The binder covered a patch of a bacterial thioesterase made up of a strand, a neighboring helix and the loops around them.

Target sequence: MVIPFSYRVIYGDTDQMGVMYYANYLRLFEAGRCEYMQVKGCPYSEVEKRGVLLPISEAHVNYIKPALFDETITVHTKVDLVKGARVNFSYEVTKAQGDLLATGFTNHAALDSDRRVIRVPADLIELLSPENC

Starting minibinder, 67 residues: GSDRDRGVVSFRDIVEAANAALKELKKRPGVKTKEVTLPDEIKMVATFDQRGKHPSLTFLFDYPPKQ

Backbone model:
Amino acid sequence: MVIPFSYRVIYGDTDQMGVMYYANYLRLFEAGRCEYMQVKGCPYSEVEKRGVLLPISEAHVNYIKPALFDETITVHTKVDLVKGARVNFSYEVTKAQGDLLATGFTNHAALDSDRRVIRVPADLIELLSPENC
Amino acid sequence: GSDRDRGVVSFRDIVEAANAALKELKKRPGVKTKEVTLPDEIKMVATFDQRGKHPSLTFLFDYPPKQ
Repeated sequence: MVIPFSYRVIYGDTDQMGVMYYANYLRLFEAGRCEYMQVKGCPYSEVEKRGVLLPISEAHVNYIKPALFDETITVHTKVDLVKGARVNFSYEVTKAQGDLLATGFTNHAALDSDRRVIRVPADLIELLSPENC
Repeated sequence: GSDRDRGVVSFRDIVEAANAALKELKKRPGVKTKEVTLPDEIKMVATFDQRGKHPSLTFLFDYPPKQ
């Protein structure tokens, strides 16, 4: 299942030429991931209240074309894997007419508040499983 | 009710550290890597690769247990 999240690029995201800073795509991926979790019925904030943290262990971004000030872009988020202690997301970032700007992924490890590795709870595995899409 | 940062670094801190690391990495040609220590002893390794058709960034994070 692919969940869209649309965002209008502001000056706070960009350099003096109106081009989005490379690391700000991580913020876009977070927003897409939060929307994904919301749509799936397991909002990030509720997961964290249960003492389940899903910090990024690895992130990757390919930069195809720049994102520019005042453009509306869409982050297309999907889950590639939910298994054991791992949740992996992938992303495509597009603008008008599906023009591709970037791709990437974030891999997450489930931790408790002491940063010990824990299993992803079974109800979250069920809600987030790619096979339910 | 959770607060902003009870076991991991805030996402704002991650993005700020990544942009700072990129500022340093963009000054060097080729594939470049920099280690950054974030608050709470979290380690981030950023790799900027400009060899391919499109530039790419990879981040690796290490979250040492709290003691």

The binder's third strand paired with the target strand running from Ser57 to Tyr63. Its helix lay against the target helix spanning Tyr22 to Glu30, and its loops met target Arg115. All structures and binding changes here were computed, not measured.

Each variant added binder mutations to the best design so far, and they were kept only if it ranked higher. Residues belong to the binder unless marked as the target's.

## Variant 1

Mutating phenylalanine 11 to tryptophan and proline 55 to valine made predicted binding much weaker. In the helix, Trp11 traded target Arg27 for target Ile56, while the loop residue Val55 gained packing against target Tyr22 and Tyr63. Elsewhere, Asp40 and Ile42 lost target Arg115, suggesting that the binder had shifted.

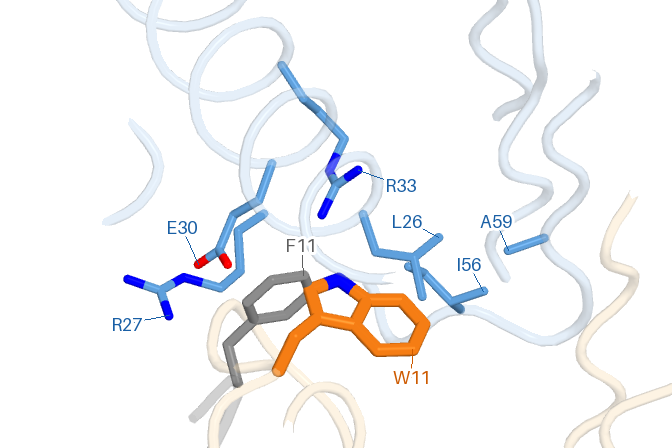
Phenylalanine 11 to tryptophan, with the old side chain gray, the new one orange and target residues, including Leu26, Arg27 and Glu30, blue. Throughout, dashed lines are the polar contacts of just the one model drawn; the text goes by what most predictions agree on, which may be fewer bonds.

## Variant 2

Proline 55 to isoleucine with phenylalanine 61 to glycine ranked far lower. The binder could not be placed reliably. Phe61 had rested against target Ile56 and Ser57, and glycine probably both removed that packing and loosened the third strand.

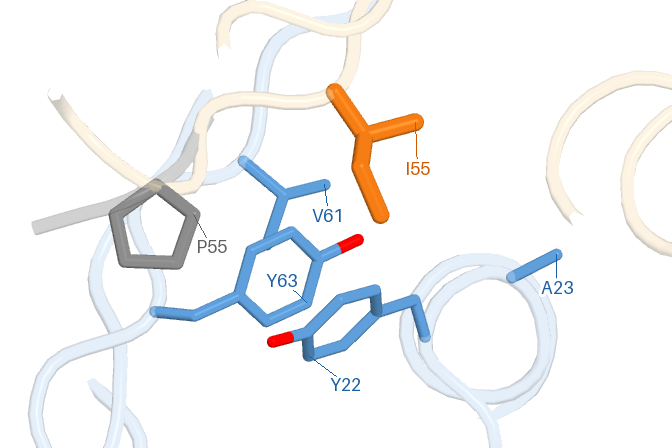
Proline 55 to isoleucine, overlaid on the earlier pose near target Tyr22 and Tyr63.

## Variant 3

Alanine 18 to serine plus proline 55 to leucine was computed to be highly unfavorable. Helix position 18 only grazed target Ala23 either way. Leu55 added packing against target Tyr22 and Tyr63, but His54 lost that same Tyr63, and contacts with target Arg115 thinned. Proline's rigidity may have mattered more than extra packing.

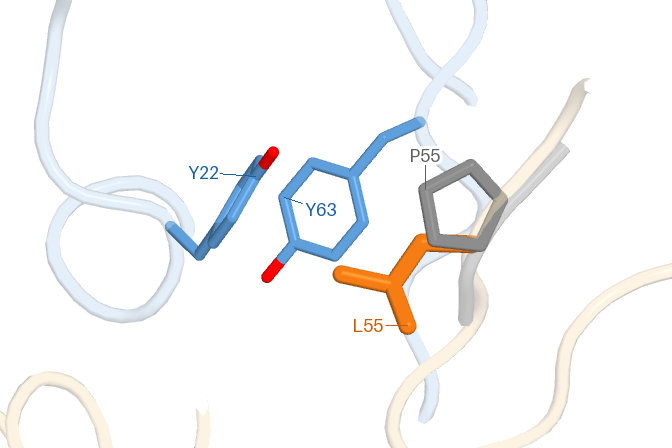
Proline 55 to leucine beside target Tyr22 and Tyr63.

## Variant 4

With leucine 60 to asparagine and proline 64 to tryptophan, the design was less likely to bind, by the model. Asn60 gave up most of the strand's packing against target Glu58. Trp64 reached target Leu111, Arg115 and Val117, but perhaps crowded its loop neighbors: Tyr63 lost target Leu111, and Lys66 lost its backbone hydrogen bond to target Asp114.

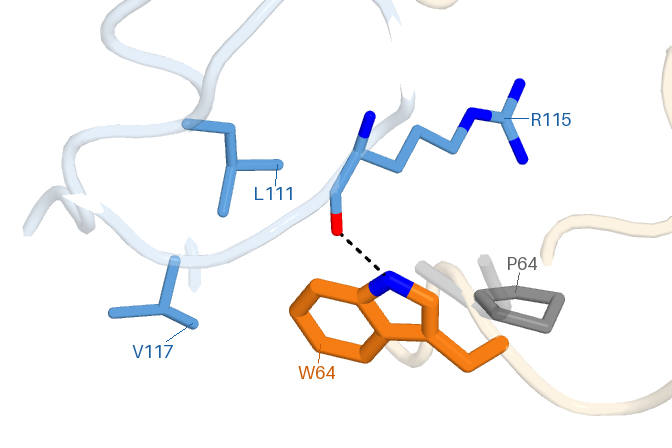
Proline 64 to tryptophan among target Leu111, Arg115 and Val117.

## Variant 5

Valine 15 to threonine and histidine 54 to asparagine left predicted binding about the same. Thr15, similar in shape to valine, settled against target Arg27. Asn54 kept histidine's contacts with target Tyr63 and Ile64, so a ring seemed unnecessary there.

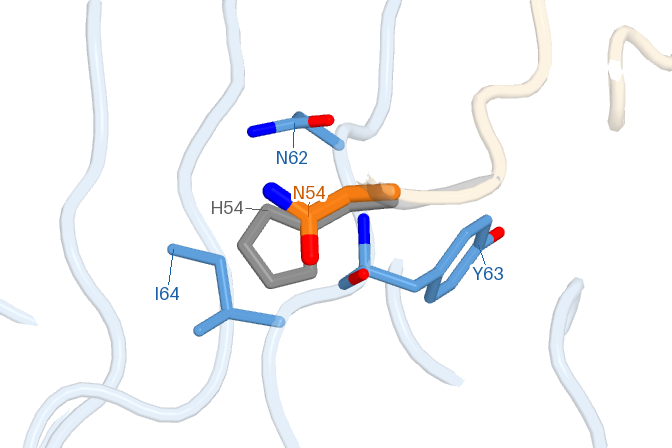
Histidine 54 to asparagine near target Asn62, Tyr63 and Ile64.

## Variant 6

Aspartate 40 to lysine with leucine 60 to phenylalanine was computed to be roughly neutral. Lys40 lost the salt bridge to target Arg115 but kept the backbone hydrogen bond, which suggests the charge pair was dispensable. Phe60 lay against target Glu58, as leucine had.

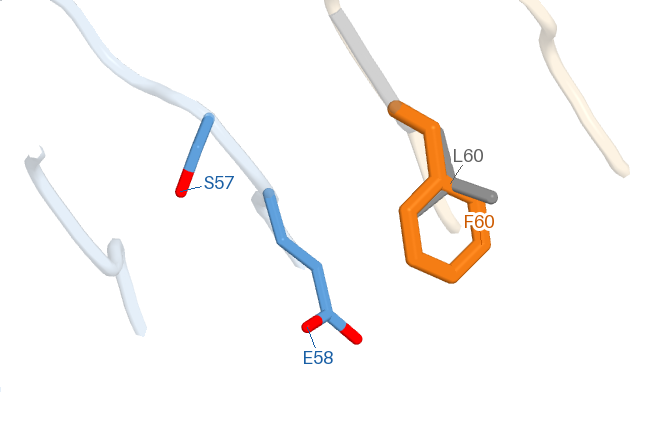
Leucine 60 to phenylalanine beside target Ser57 and Glu58.

## Variant 7

The ranking hardly moved with alanine 18 to isoleucine and aspartate 40 to glutamate. Glu40 preserved both the charge and the bonds to target Arg115. The larger Ile18 made fuller contact with target Ala23, without evident benefit.

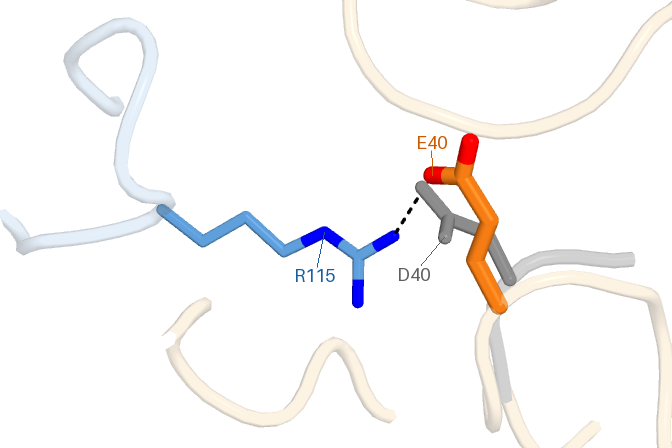
Aspartate 40 to glutamate next to target Arg115.

## Variant 8

Leucine 57 to tryptophan and phenylalanine 59 to aspartate made the design far less likely to bind, by the model. No dependable arrangement emerged. These strand residues had covered target Tyr63, Leu26 and Ala59, a largely nonpolar surface where tryptophan may have been too bulky and a charge costly to bury.

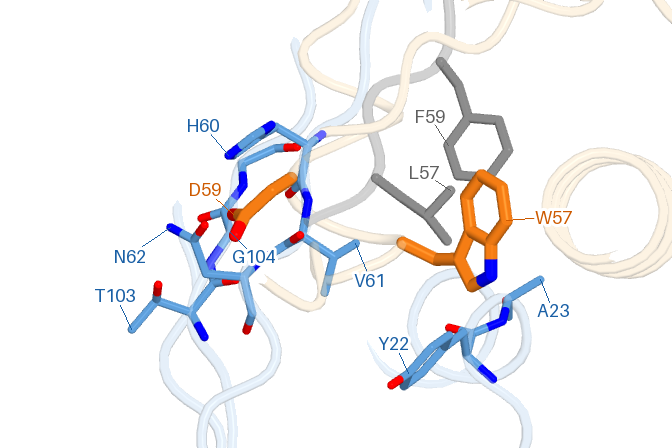
Leucine 57 to tryptophan and phenylalanine 59 to aspartate, overlaid on the earlier pose near target Tyr22, Ala23 and Val61.

## Variant 9

Predicted binding was much weaker after mutating asparagine 19 to methionine and tyrosine 63 to alanine. Met19 still touched the target helix but lacked asparagine's hydrogen bonds to target Ala23 and Asn24. Ala63 lost the ring's packing against target Pro55, Ile56 and Leu111, along with its hydrogen bond. Either loss could have driven the decline.

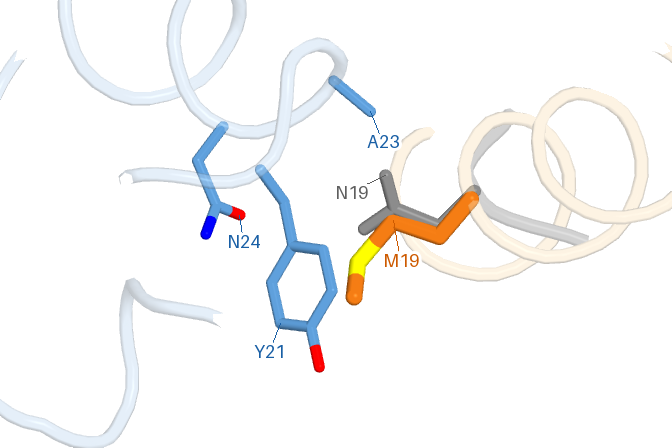
Asparagine 19 to methionine near target Tyr21, Ala23 and Asn24.

## Variant 10

Phenylalanine 11 to threonine with leucine 22 to valine ranked higher and became the best design so far. Thr11 gave up target Leu26 but formed a hydrogen bond to target Glu30, plausibly suiting this charged part of the helix. Val22 kept target Tyr22 and released target Ala23. Both mutations were carried forward, their separate effects unknown.

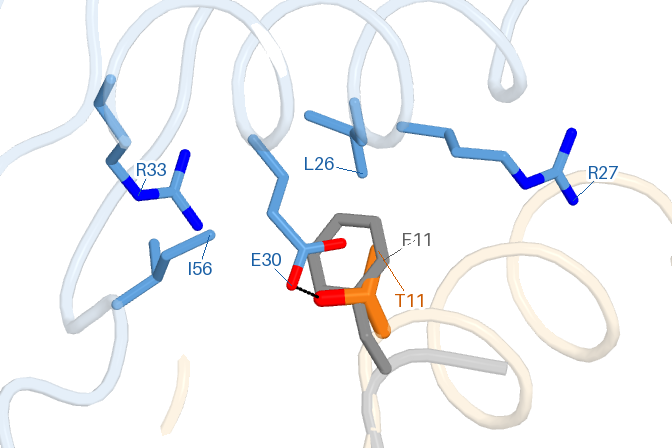
Phenylalanine 11 to threonine facing target Leu26, Arg27 and Glu30.

## Variant 11

Arginine 4 to tyrosine and threonine 11 to glutamate ranked about level with variant 10. Loop position 4 made no lasting target contact in either form. Glu11 lost the hydrogen bond and brought a negative charge near target Glu30, so the contacts did not explain the tolerance.

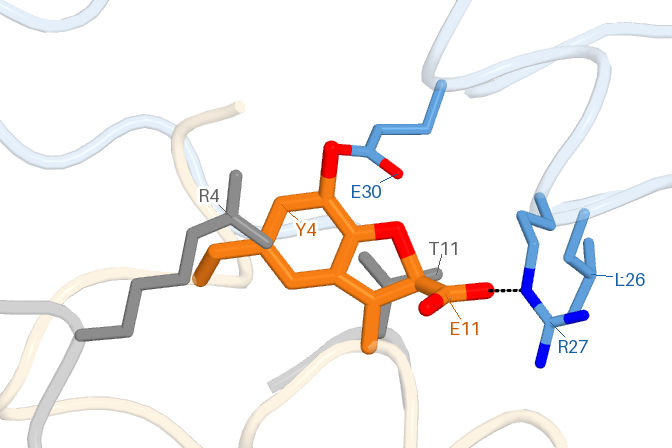
Threonine 11 to glutamate and arginine 4 to tyrosine, shown with target Leu26, Arg27 and Glu30.

## Variant 12

Predicted binding was essentially unchanged by glycine 7 to aspartate and asparagine 19 to glutamine. Asp7 lost a backbone hydrogen bond to target Arg115. Gln19 still leaned on target Ala23 but lost asparagine's hydrogen bonds, hinting that binder Tyr63 had been the greater loss in variant 9.

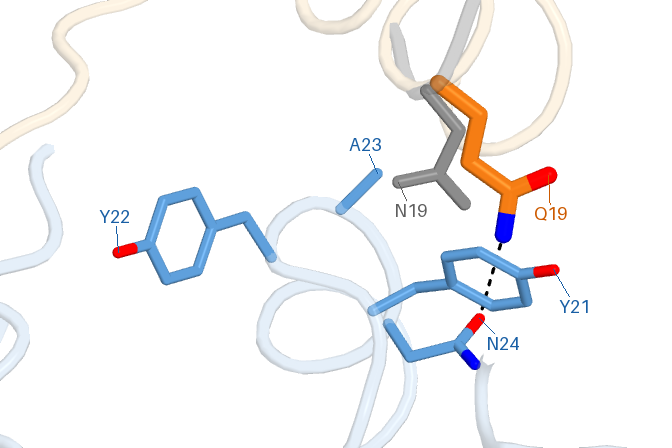
Asparagine 19 to glutamine near target Tyr21, Ala23 and Asn24.

## Variant 13

Leucine 57 to asparagine plus phenylalanine 59 to alanine was computed to be strongly unfavorable. As in variant 8, the binder's position was uncertain. A polar residue and a very small one probably left too little hydrophobic surface against target Tyr63 and Leu26.

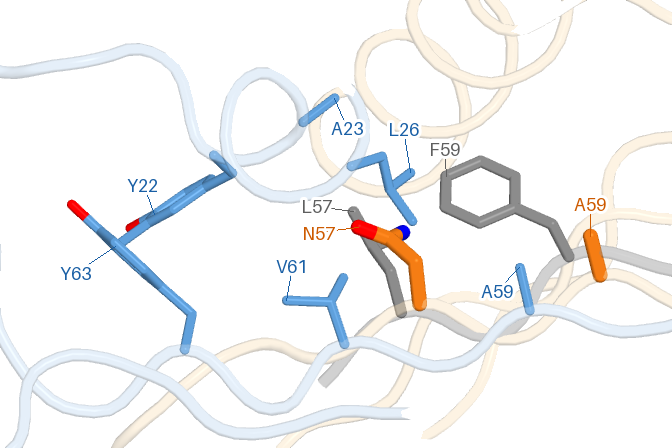
Leucine 57 to asparagine and phenylalanine 59 to alanine, overlaid on the earlier pose near target Leu26, Ala59 and Tyr63.

## Variant 14

Mutating phenylalanine 59 to tyrosine and phenylalanine 61 to tyrosine gave weaker predicted binding. Both residues kept their packing and strand pairing, so the contacts offered no explanation. Burying hydroxyl groups without partners is one possible cost.

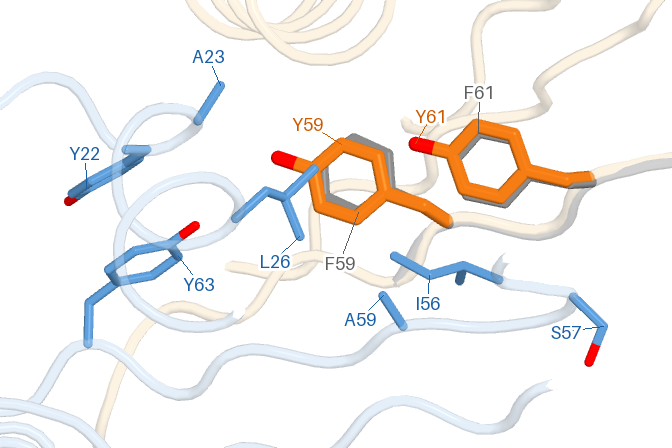
Phenylalanines 59 and 61 to tyrosine beside target Leu26, Ile56, Ser57 and Ala59.

## Variant 15

With histidine 54 to methionine and phenylalanine 59 to leucine, the design was more likely to bind, by the model. Met54 kept target Ile64 but lost target Tyr63, while Leu59 retained only its backbone pairing with target Ala59. Reduced packing does not explain a gain, though these flexible nonpolar side chains may have fitted more easily. Both mutations joined the best design so far.

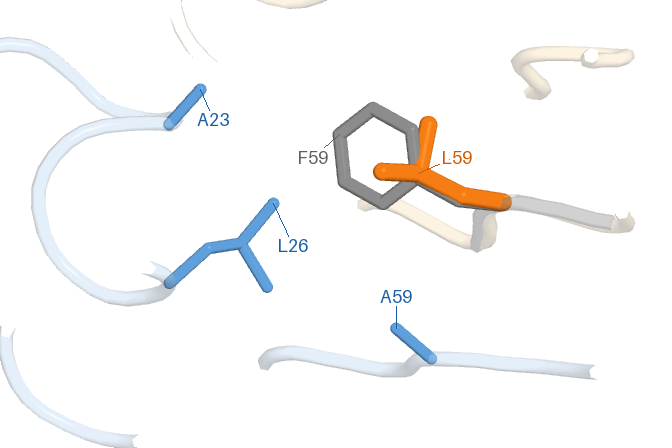
Phenylalanine 59 to leucine near target Ala23, Leu26 and Ala59.

## Variant 16

Threonine 11 to asparagine with phenylalanine 48 to leucine ranked about even with variant 15. Asn11 kept a hydrogen bond to target Glu30 and added one to the backbone of target Leu26. On the second strand, Leu48 still met target Tyr22. Each apparently filled its predecessor's role.

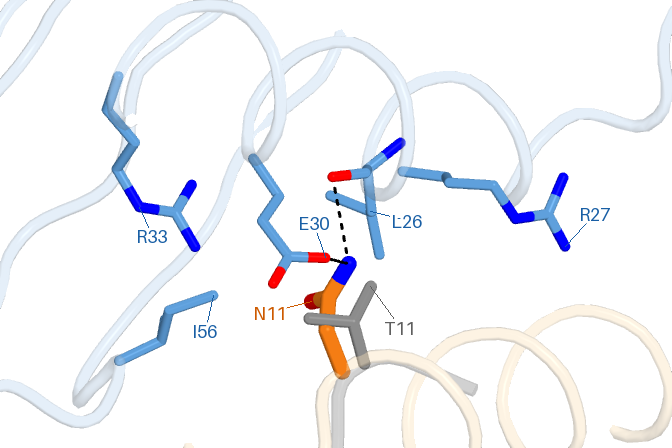
Threonine 11 to asparagine facing target Leu26, Arg27 and Glu30.

## Variant 17

The pairing of threonine 11 to valine and proline 55 to isoleucine was computed to be unfavorable. Val11 had no hydroxyl for target Glu30, although variant 11 had tolerated losing that bond. Ile55 lost proline's packing against target Tyr63, and Asp40 and Ile42 again let go of target Arg115, casting suspicion on the loop mutation.

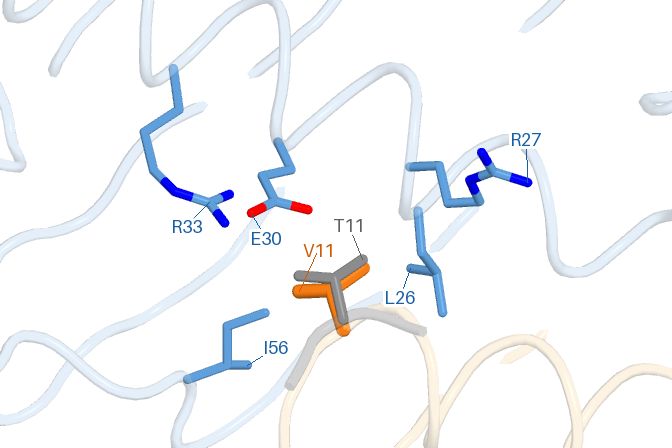
Threonine 11 to valine beside target Leu26, Arg27 and Glu30.

## Variant 18

Proline 55 to isoleucine with phenylalanine 61 to valine ranked lower. Both positions kept their backbone pairing, but Ile55 no longer nestled against target Tyr63, and the shorter Val61 missed target Ile56. Thr11 also lost its bond to target Glu30. Strand pairing alone appeared insufficient.

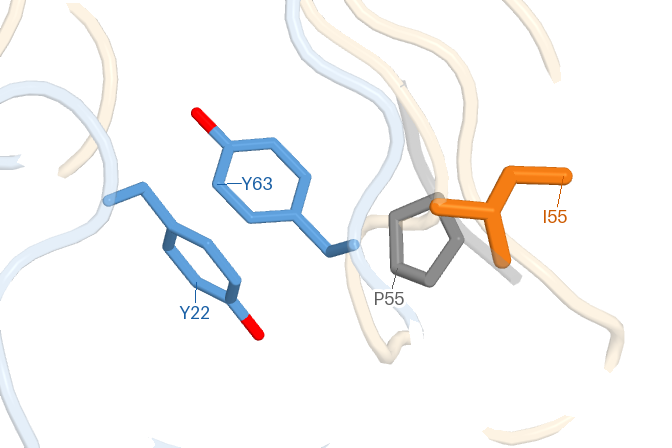
Proline 55 to isoleucine near target Tyr22 and Tyr63.

## Variant 19

Arginine 6 to glycine and leucine 57 to phenylalanine weakened predicted binding. Gly6 gained a backbone hydrogen bond with target Leu54, and Phe57 kept leucine's contacts, leaving the decline unexplained. A floppier loop or a crowded ring may have contributed.

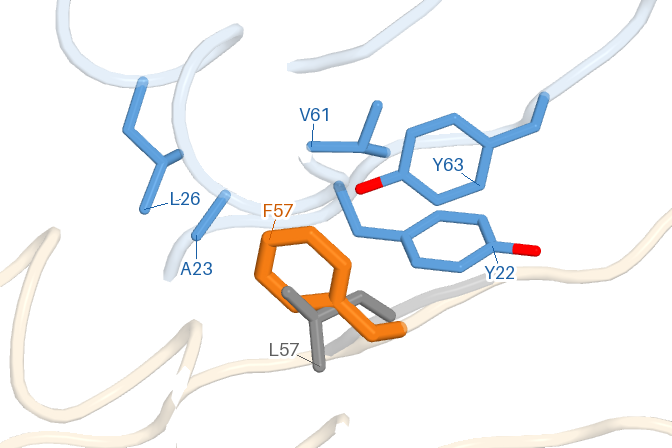
Leucine 57 to phenylalanine near target Tyr22, Val61 and Tyr63.

## The overall design and what the target wants

Variant 15 was the best overall and ranked far higher than the start. It carried phenylalanine 11 to threonine, leucine 22 to valine, histidine 54 to methionine and phenylalanine 59 to leucine.

Final sequence: GSDRDRGVVSTRDIVEAANAAVKELKKRPGVKTKEVTLPDEIKMVATFDQRGKMPSLTLLFDYPPKQ

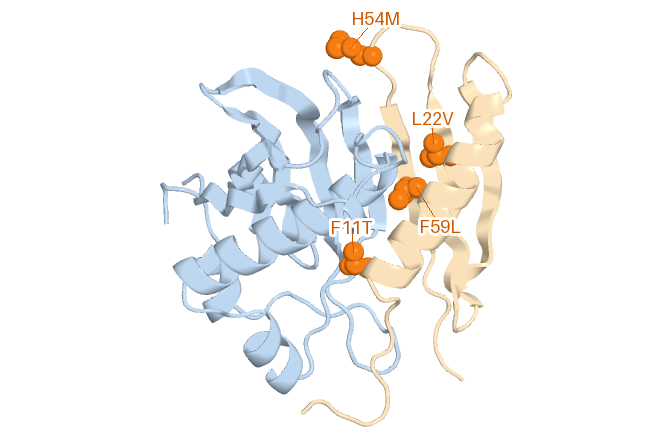
The final complex, with the target pale blue, the binder pale orange and the mutated side chains as orange spheres.

Because mutations came in pairs, preferences at single positions remain inferences. The predictions favor a binder strand paired along target Ser57 to Tyr63 and carrying nonpolar side chains: leucine at 57 and 59 and phenylalanine at 61. They favor flanking it with Met54 and a rigid Pro55 at one end and an aromatic Tyr63 at the other, while loop backbones hold target Arg115. On the binder's helix, they favor a small polar residue at 11, facing target Glu30, together with a compact hydrophobic one at 22, against target Tyr22. Positions 15, 40 and 48 appeared more forgiving.

The predictions disfavor replacing Pro55, shrinking Phe61 or Tyr63, adding bulk at 57 or 64, and putting polar or charged groups at 57, 59 or 61.